# Interface variants of a minibinder against a bacterial DUF7768 domain-containing protein

The starting design is an 86-residue minibinder that lays two helices against a bacterial DUF7768 domain-containing protein.

Target: MKKIFICSRYAGDVTRNVTVAERLCRKAVERGFSPFAPHLLFTRFLDDEKASEREIGISCGLIFMKSCDEVWAYIGDGVSSGMRREMDHALNLGKTVIEIEEF

Starting design: SEEEELYKAAKLAVEILPKLLPAIKEQLRDQAKLFKEQGLFPDQFKAQAEMMEDGLKDLYEVAGMEDKADPFIKEFREIVKEVAGE

Binder helix 1 runs from target Leu62 and Ile56 past target Phe45, Leu41 and Arg44. Helix 2 covers target strand residues Lys3 and Phe36, then reaches target Ile63 and Phe64. Residues not marked as the target's belong to the binder.

All structures and outcomes are computed, and none has been tested experimentally. Each step edits the best design so far, called the reference.

## Helix 1 at target Leu41, Arg44 and Phe45

Step 1 is Gln27Ala; relative to the start, predicted binding improves greatly. Midway along helix 1, glutamine lies against target Leu41 and Arg44, whereas alanine meets target Arg44 and Phe45. Gln44 and Gln48 gain backbone hydrogen bonds to target Ser34, suggesting that the smaller side chain lets the binder settle better. This becomes the reference.

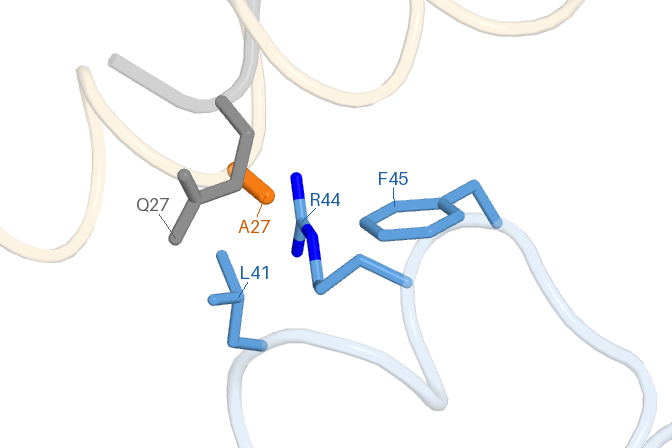
Gln27Ala beside target Leu41, Arg44 and Phe45, with the old side chain gray, the new orange and target residues blue. In every panel, a dashed line is a polar contact in that particular model; some don't hold up in repeat predictions, and the text doesn't count them.

Following Ala27Ser in step 2, the binder is expected to bind far less tightly. Serine keeps target Arg44 but loses target Phe45, and the Gln44 backbone bond to target Ser34 disappears. A hydroxyl may be costly to bury here, so small size alone seems insufficient. Ala27 stays.

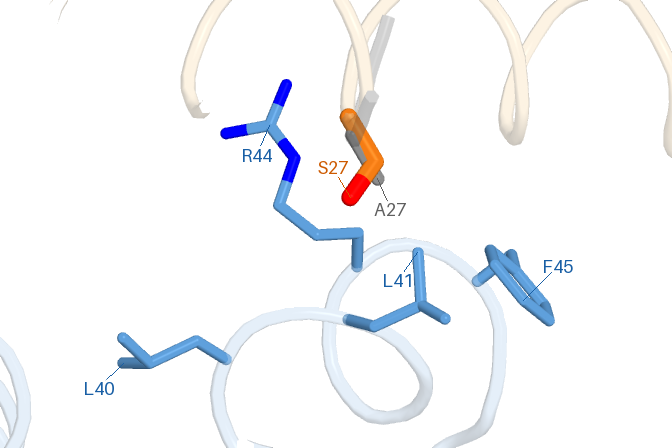
Ala27Ser beside target Leu41, Arg44 and Phe45.

The modeled complex suggests that Ile24Phe, step 3, tightens binding. The ring keeps isoleucine's contact with target Phe45 and extends to target Leu41, plausibly covering more of this hydrophobic patch. Gln44 also gains hydrogen bonds to the backbone of target Val29 and Phe33. The edit is carried forward.

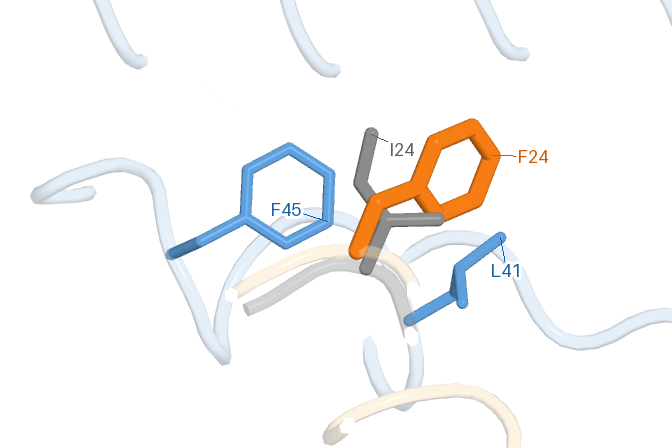
Ile24Phe beside target Leu41 and Phe45.

## Around the binder's loop

Step 4, Gln31Val + Gln38Glu + Asp54Arg, is a predicted regression from the reference. Val31 loses glutamine's contact with target Leu41. Glu38, late in helix 1, forms a salt bridge with target Arg26 but approaches the like-charged target Glu30. Position 54 stays peripheral. Lost packing or repulsion could be responsible, and the set is dropped.

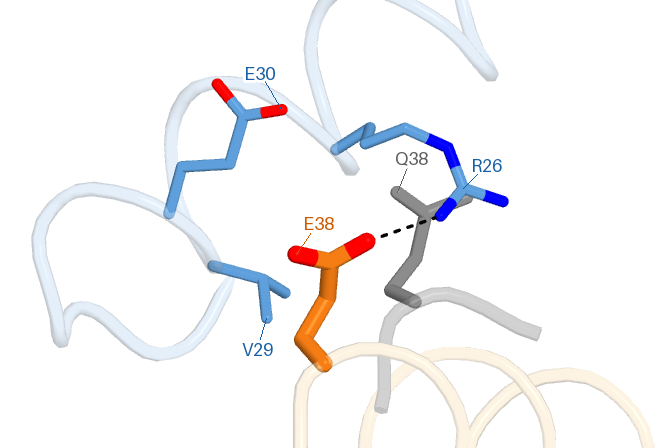
Gln38Glu beside target Arg26, Val29 and Glu30.

Step 5 is Leu20Gln + Gln44Gly + Gln48Phe; relative to the reference, predicted binding improves. Gln20 rests on target Phe45, as leucine does. Early in helix 2, Gly44 gives up side-chain contacts with target Met1, Val29 and Phe33, while Phe48 trades a hydrogen bond to the target Pro35 backbone for contact with target Phe36. Both keep their backbone bonds to target Ser34. This step alone cannot apportion credit, and all three edits enter the reference.

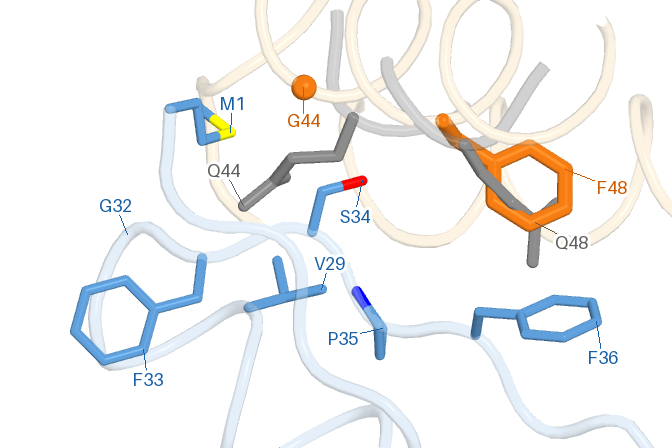
Gln44Gly + Gln48Phe beside target Met1, Val29 and Gly32 through Phe36.

## The beginnings of both helices

Following Glu5Lys + Leu6Ile + Ala9Met in step 6, predicted binding is about as tight as before. Lys5 exchanges one like-charged neighbor, target Glu55, for another, target Arg85. Ile6 keeps target Leu62 while shifting from target Ser59 to Ile63, and Met9 engages target Glu55, Ile56 and Ser59, which alanine only grazes. Gains and costs may cancel, and the reference stands.

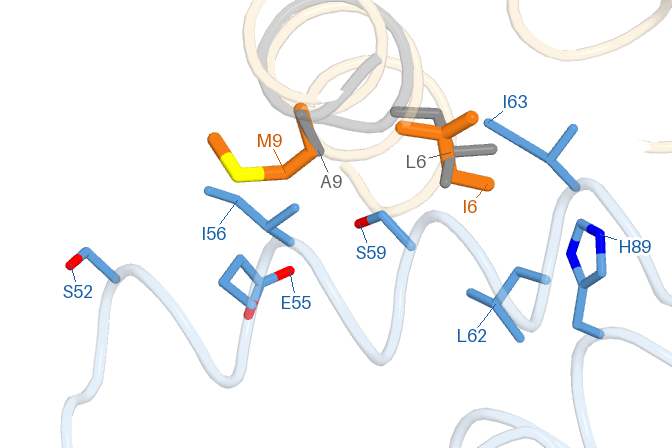
Leu6Ile + Ala9Met beside target Glu55, Ile56, Ser59, Leu62 and Ile63.

The model suggests that Asp43Glu, step 7, leaves binding essentially unchanged. Either acid only brushes target Met1, so a longer side chain of the same charge probably has little to offer. Asp43 stays.

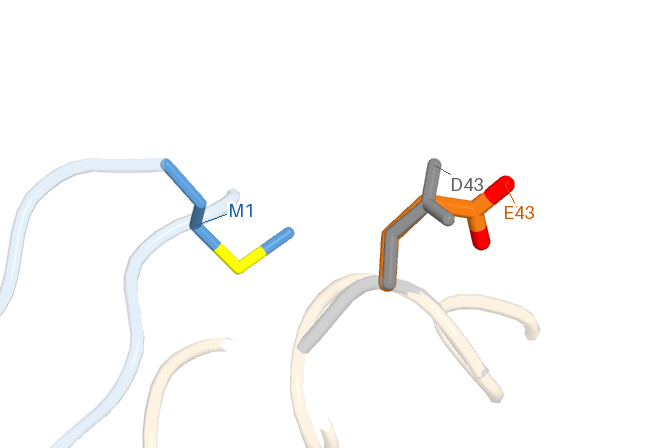
Asp43Glu beside target Met1.

Step 8, Gly44Phe + Ala47Gln + Asp58His, brings no clear predicted change. Phe44 contacts target Met1 and Gly32, while the previously marginal positions 47 and 58 reach, respectively, target Met1 and target Ile63 and Lys66. Positions 44 and 48 lose their backbone bonds to target Ser34, which may offset the added packing. The set is not kept.

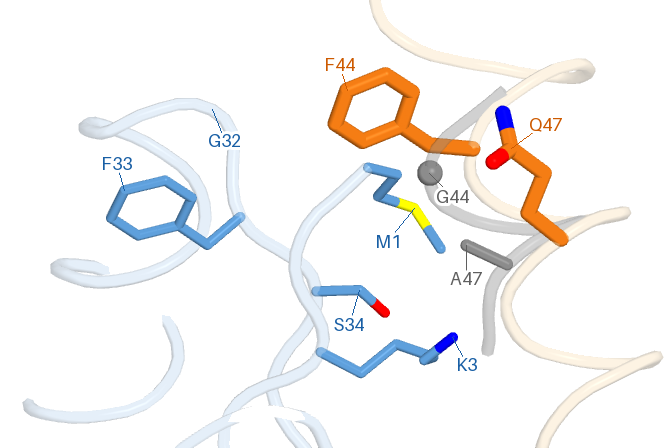
Gly44Phe + Ala47Gln beside target Met1, Gly32 and Ser34.

## The middle of helix 1

Step 9 is Phe24Ile; predicted binding persists about unchanged. Isoleucine loses target Leu41 and scarcely reaches target Phe45, while Ala27 regains target Arg44. The ring's advantage in step 3 therefore appears to depend on the surrounding sequence. The reference retains Phe24.

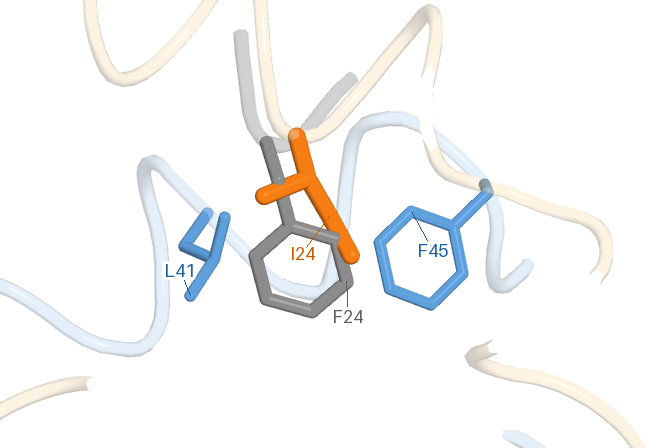
Phe24Ile beside target Leu41 and Phe45.

Following Gln20Leu in step 10, the binder is predicted to bind much less tightly. Either residue lies against target Phe45, so direct contacts do not explain the gap. Elsewhere, Ile16 loses target Phe45, Ala23 loses target Arg44 and Leu59 loses target Ile63, hinting at altered seating. This single reversal points to Gln20 as a major contributor in step 5, and it stays.

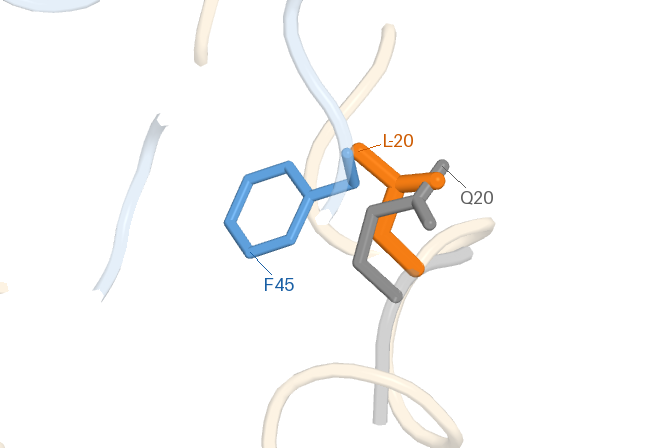
Gln20Leu beside target Phe45.

The modeled complex suggests that Gln20His, step 11, does not appreciably change binding. Histidine preserves the contact with target Phe45. Given the leucine result, this position seems to prefer a polar side chain that can still lie against a ring. Gln20 is retained.

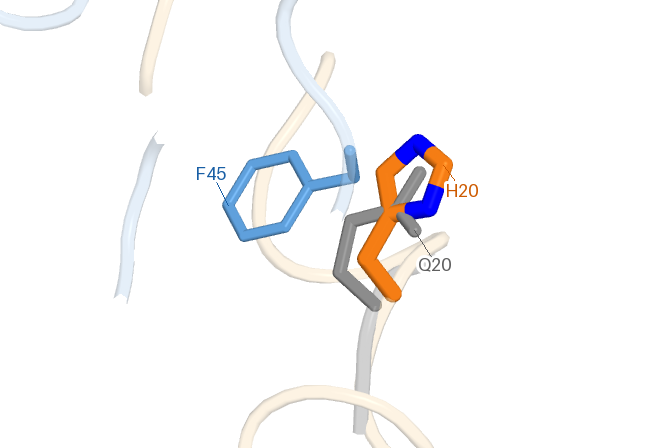
Gln20His beside target Phe45.

## Along both binder helices

Step 12, Asp58Gln, is predicted to be about level with the reference. Aspartate, late in helix 2, hardly reaches the target; glutamine contacts target Lys66 and hydrogen-bonds to target Ser67. Leu59 loses target Ile63, however, and a bond at the rim may gain little over one to water. Asp58 stays.

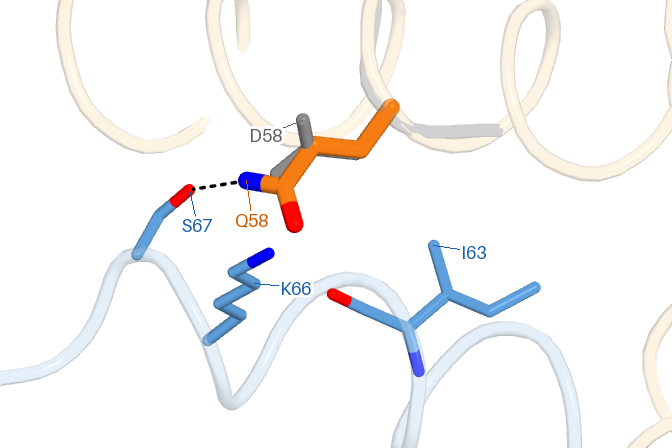
Asp58Gln beside target Ile63, Lys66 and Ser67.

Step 13 is Phe24Val + Leu34Glu + Asp43Ala; relative to the reference, computed binding deteriorates. Val24 loses target Leu41 and finds no lasting partner. Glu34 forms a salt bridge with target Arg26 but abandons leucine's contacts with target Cys25 and Val29, while position 43 stays marginal. Reduced hydrophobic coverage is a plausible cause, though no edit is isolated. The set is dropped.

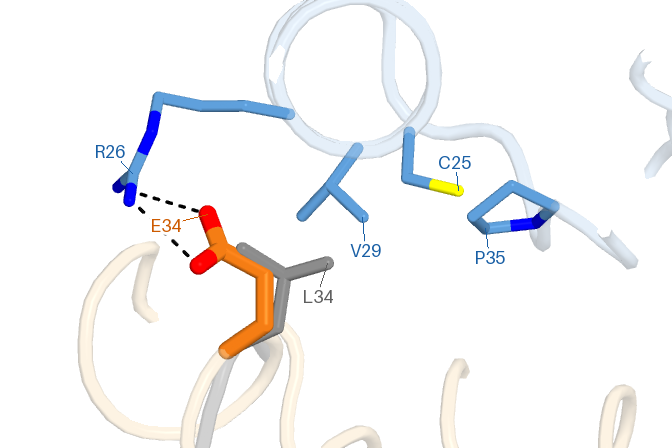
Leu34Glu beside target Cys25, Arg26 and Val29.

Following Leu12Tyr + Phe48Ala + Val62Glu in step 14, the binder is expected to bind about as tightly as the reference. Positions 12 and 62 keep their respective partners, target Ile56 and Ile63. Ala48 loses target Phe36 and the backbone bond to target Ser34, while Glu5 gains a salt bridge with target Arg85. Phe48 may be dispensable, or its loss compensated. The reference stands.

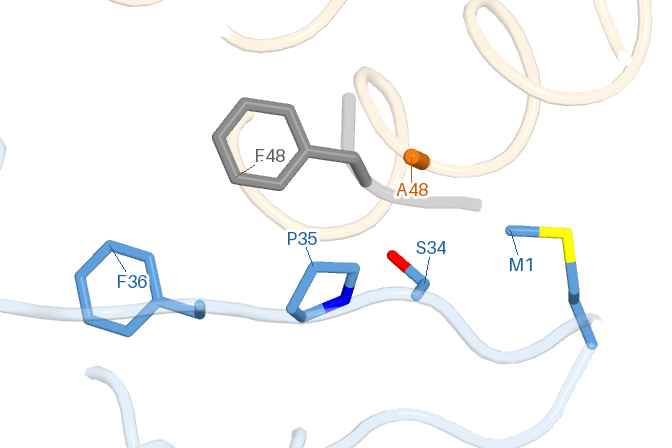
Phe48Ala beside target Met1, Ser34 and Phe36.

The model suggests that Ala13Gln + Gln31Phe + Ala47Gln, step 15, greatly loosens binding. The new glutamines engage target Cys60 and Met1, which the alanines only skim. Phe31 replaces a hydrogen bond to the target Pro35 backbone with packing against target Cys25, Pro35 and Leu41. Ile16 and Leu17 lose target Phe45, so the added bulk may displace helix 1. None of the edits is kept.

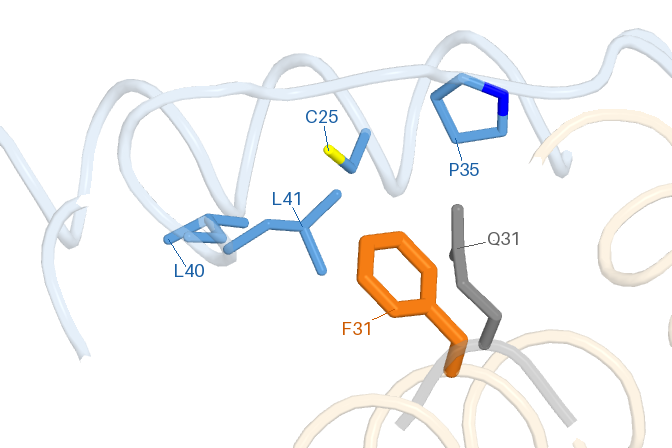
Gln31Phe beside target Cys25, Pro35 and Leu41.

Step 16, Ala27Glu + Gly55Asp + Asp58Trp, is a predicted regression. All three positions start with little contact. Glu27 and Asp55 form salt bridges with target Arg44 and Lys3, respectively, and Trp58 lies on target Ile63 and Lys66. Meanwhile Gln31 loses its bond to target Pro35, Phe35 loses target Ser34 and Leu40 loses target Val29. Fitting charges into tight spaces may cost more than the bridges return. The set is dropped.

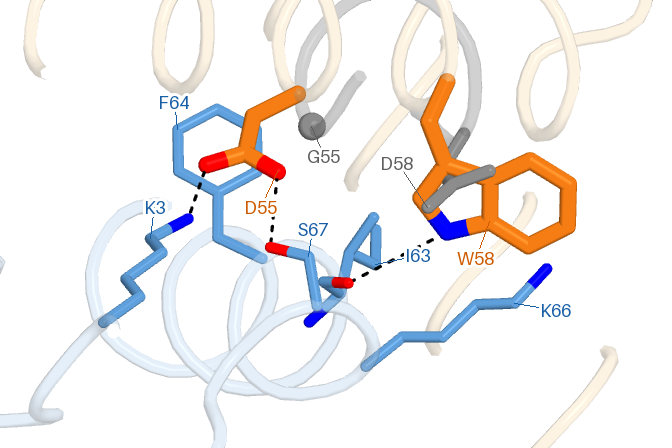
Gly55Asp + Asp58Trp beside target Lys3, Ile63, Phe64, Lys66 and Ser67.

Step 17 is Leu12Trp; relative to the reference, predicted binding deteriorates. Leucine contacts target Ile56, and tryptophan adds target Phe45, Leu46 and Cys60. Yet Ile16 loses target Phe45 and Gly44 loses its bond to target Ser34. Since tyrosine is tolerated within step 14, the larger indole may exceed the available room. Leu12 stays.

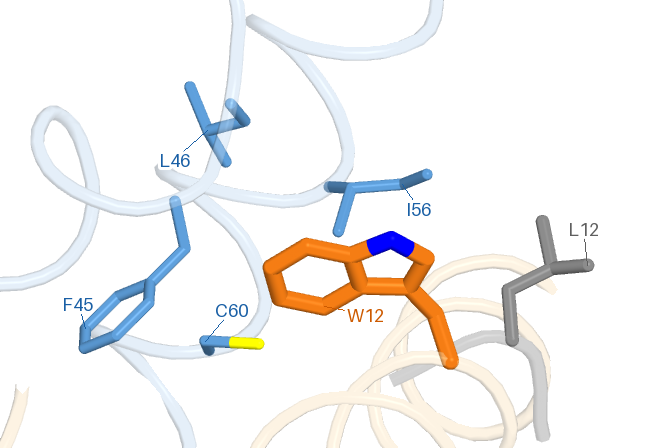
Leu12Trp beside target Phe45, Leu46, Ile56 and Cys60.

## The whole interface

The best design is the step 5 reference, Leu20Gln + Ile24Phe + Gln27Ala + Gln44Gly + Gln48Phe. Its interface is modeled with confidence, and its predicted binding is far better than the start's.

Final design: SEEEELYKAAKLAVEILPKQLPAFKEALRDQAKLFKEQGLFPDGFKAFAEMMEDGLKDLYEVAGMEDKADPFIKEFREIVKEVAGE

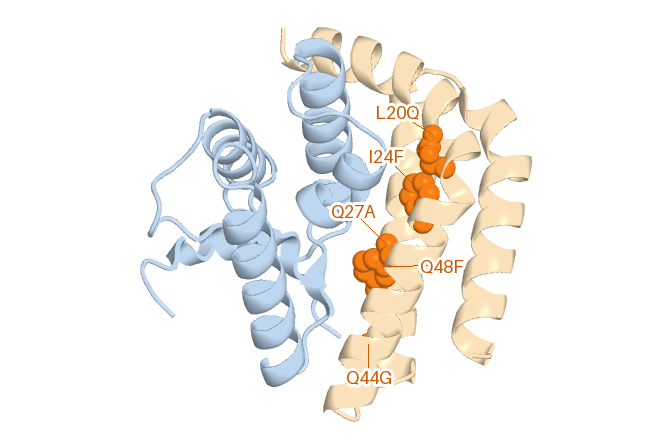
The final complex, with the target pale blue, the binder pale orange and side chains that differ from the start as orange spheres.

The predictions favor broad hydrophobic coverage: Ile16, Leu17 and Ala23 on target Phe45, Leu34 and Phe35 on target Val29, and Met51, Met52, Leu56 and Leu59 across target Phe36, Ile63 and Phe64, though most of these are never varied. Polar support comes from Asp30 and Glu37 pairing with target Arg44 and Arg26, and from hydrogen bonds to the target strand at Ser34 and Pro35.

The clearest predicted preferences are a small nonpolar alanine at 27 and a polar glutamine or histidine at 20. Position 24 accepts phenylalanine or, in the final background, isoleucine, while 43 and 58 tolerate the single edits tried. The predictions disfavor serine or glutamine at 27, leucine at 20 and tryptophan at 12. Less certainly, the combined edits argue against replacing Gln31 with a hydrophobic residue, or adding salt bridges at the expense of existing packing.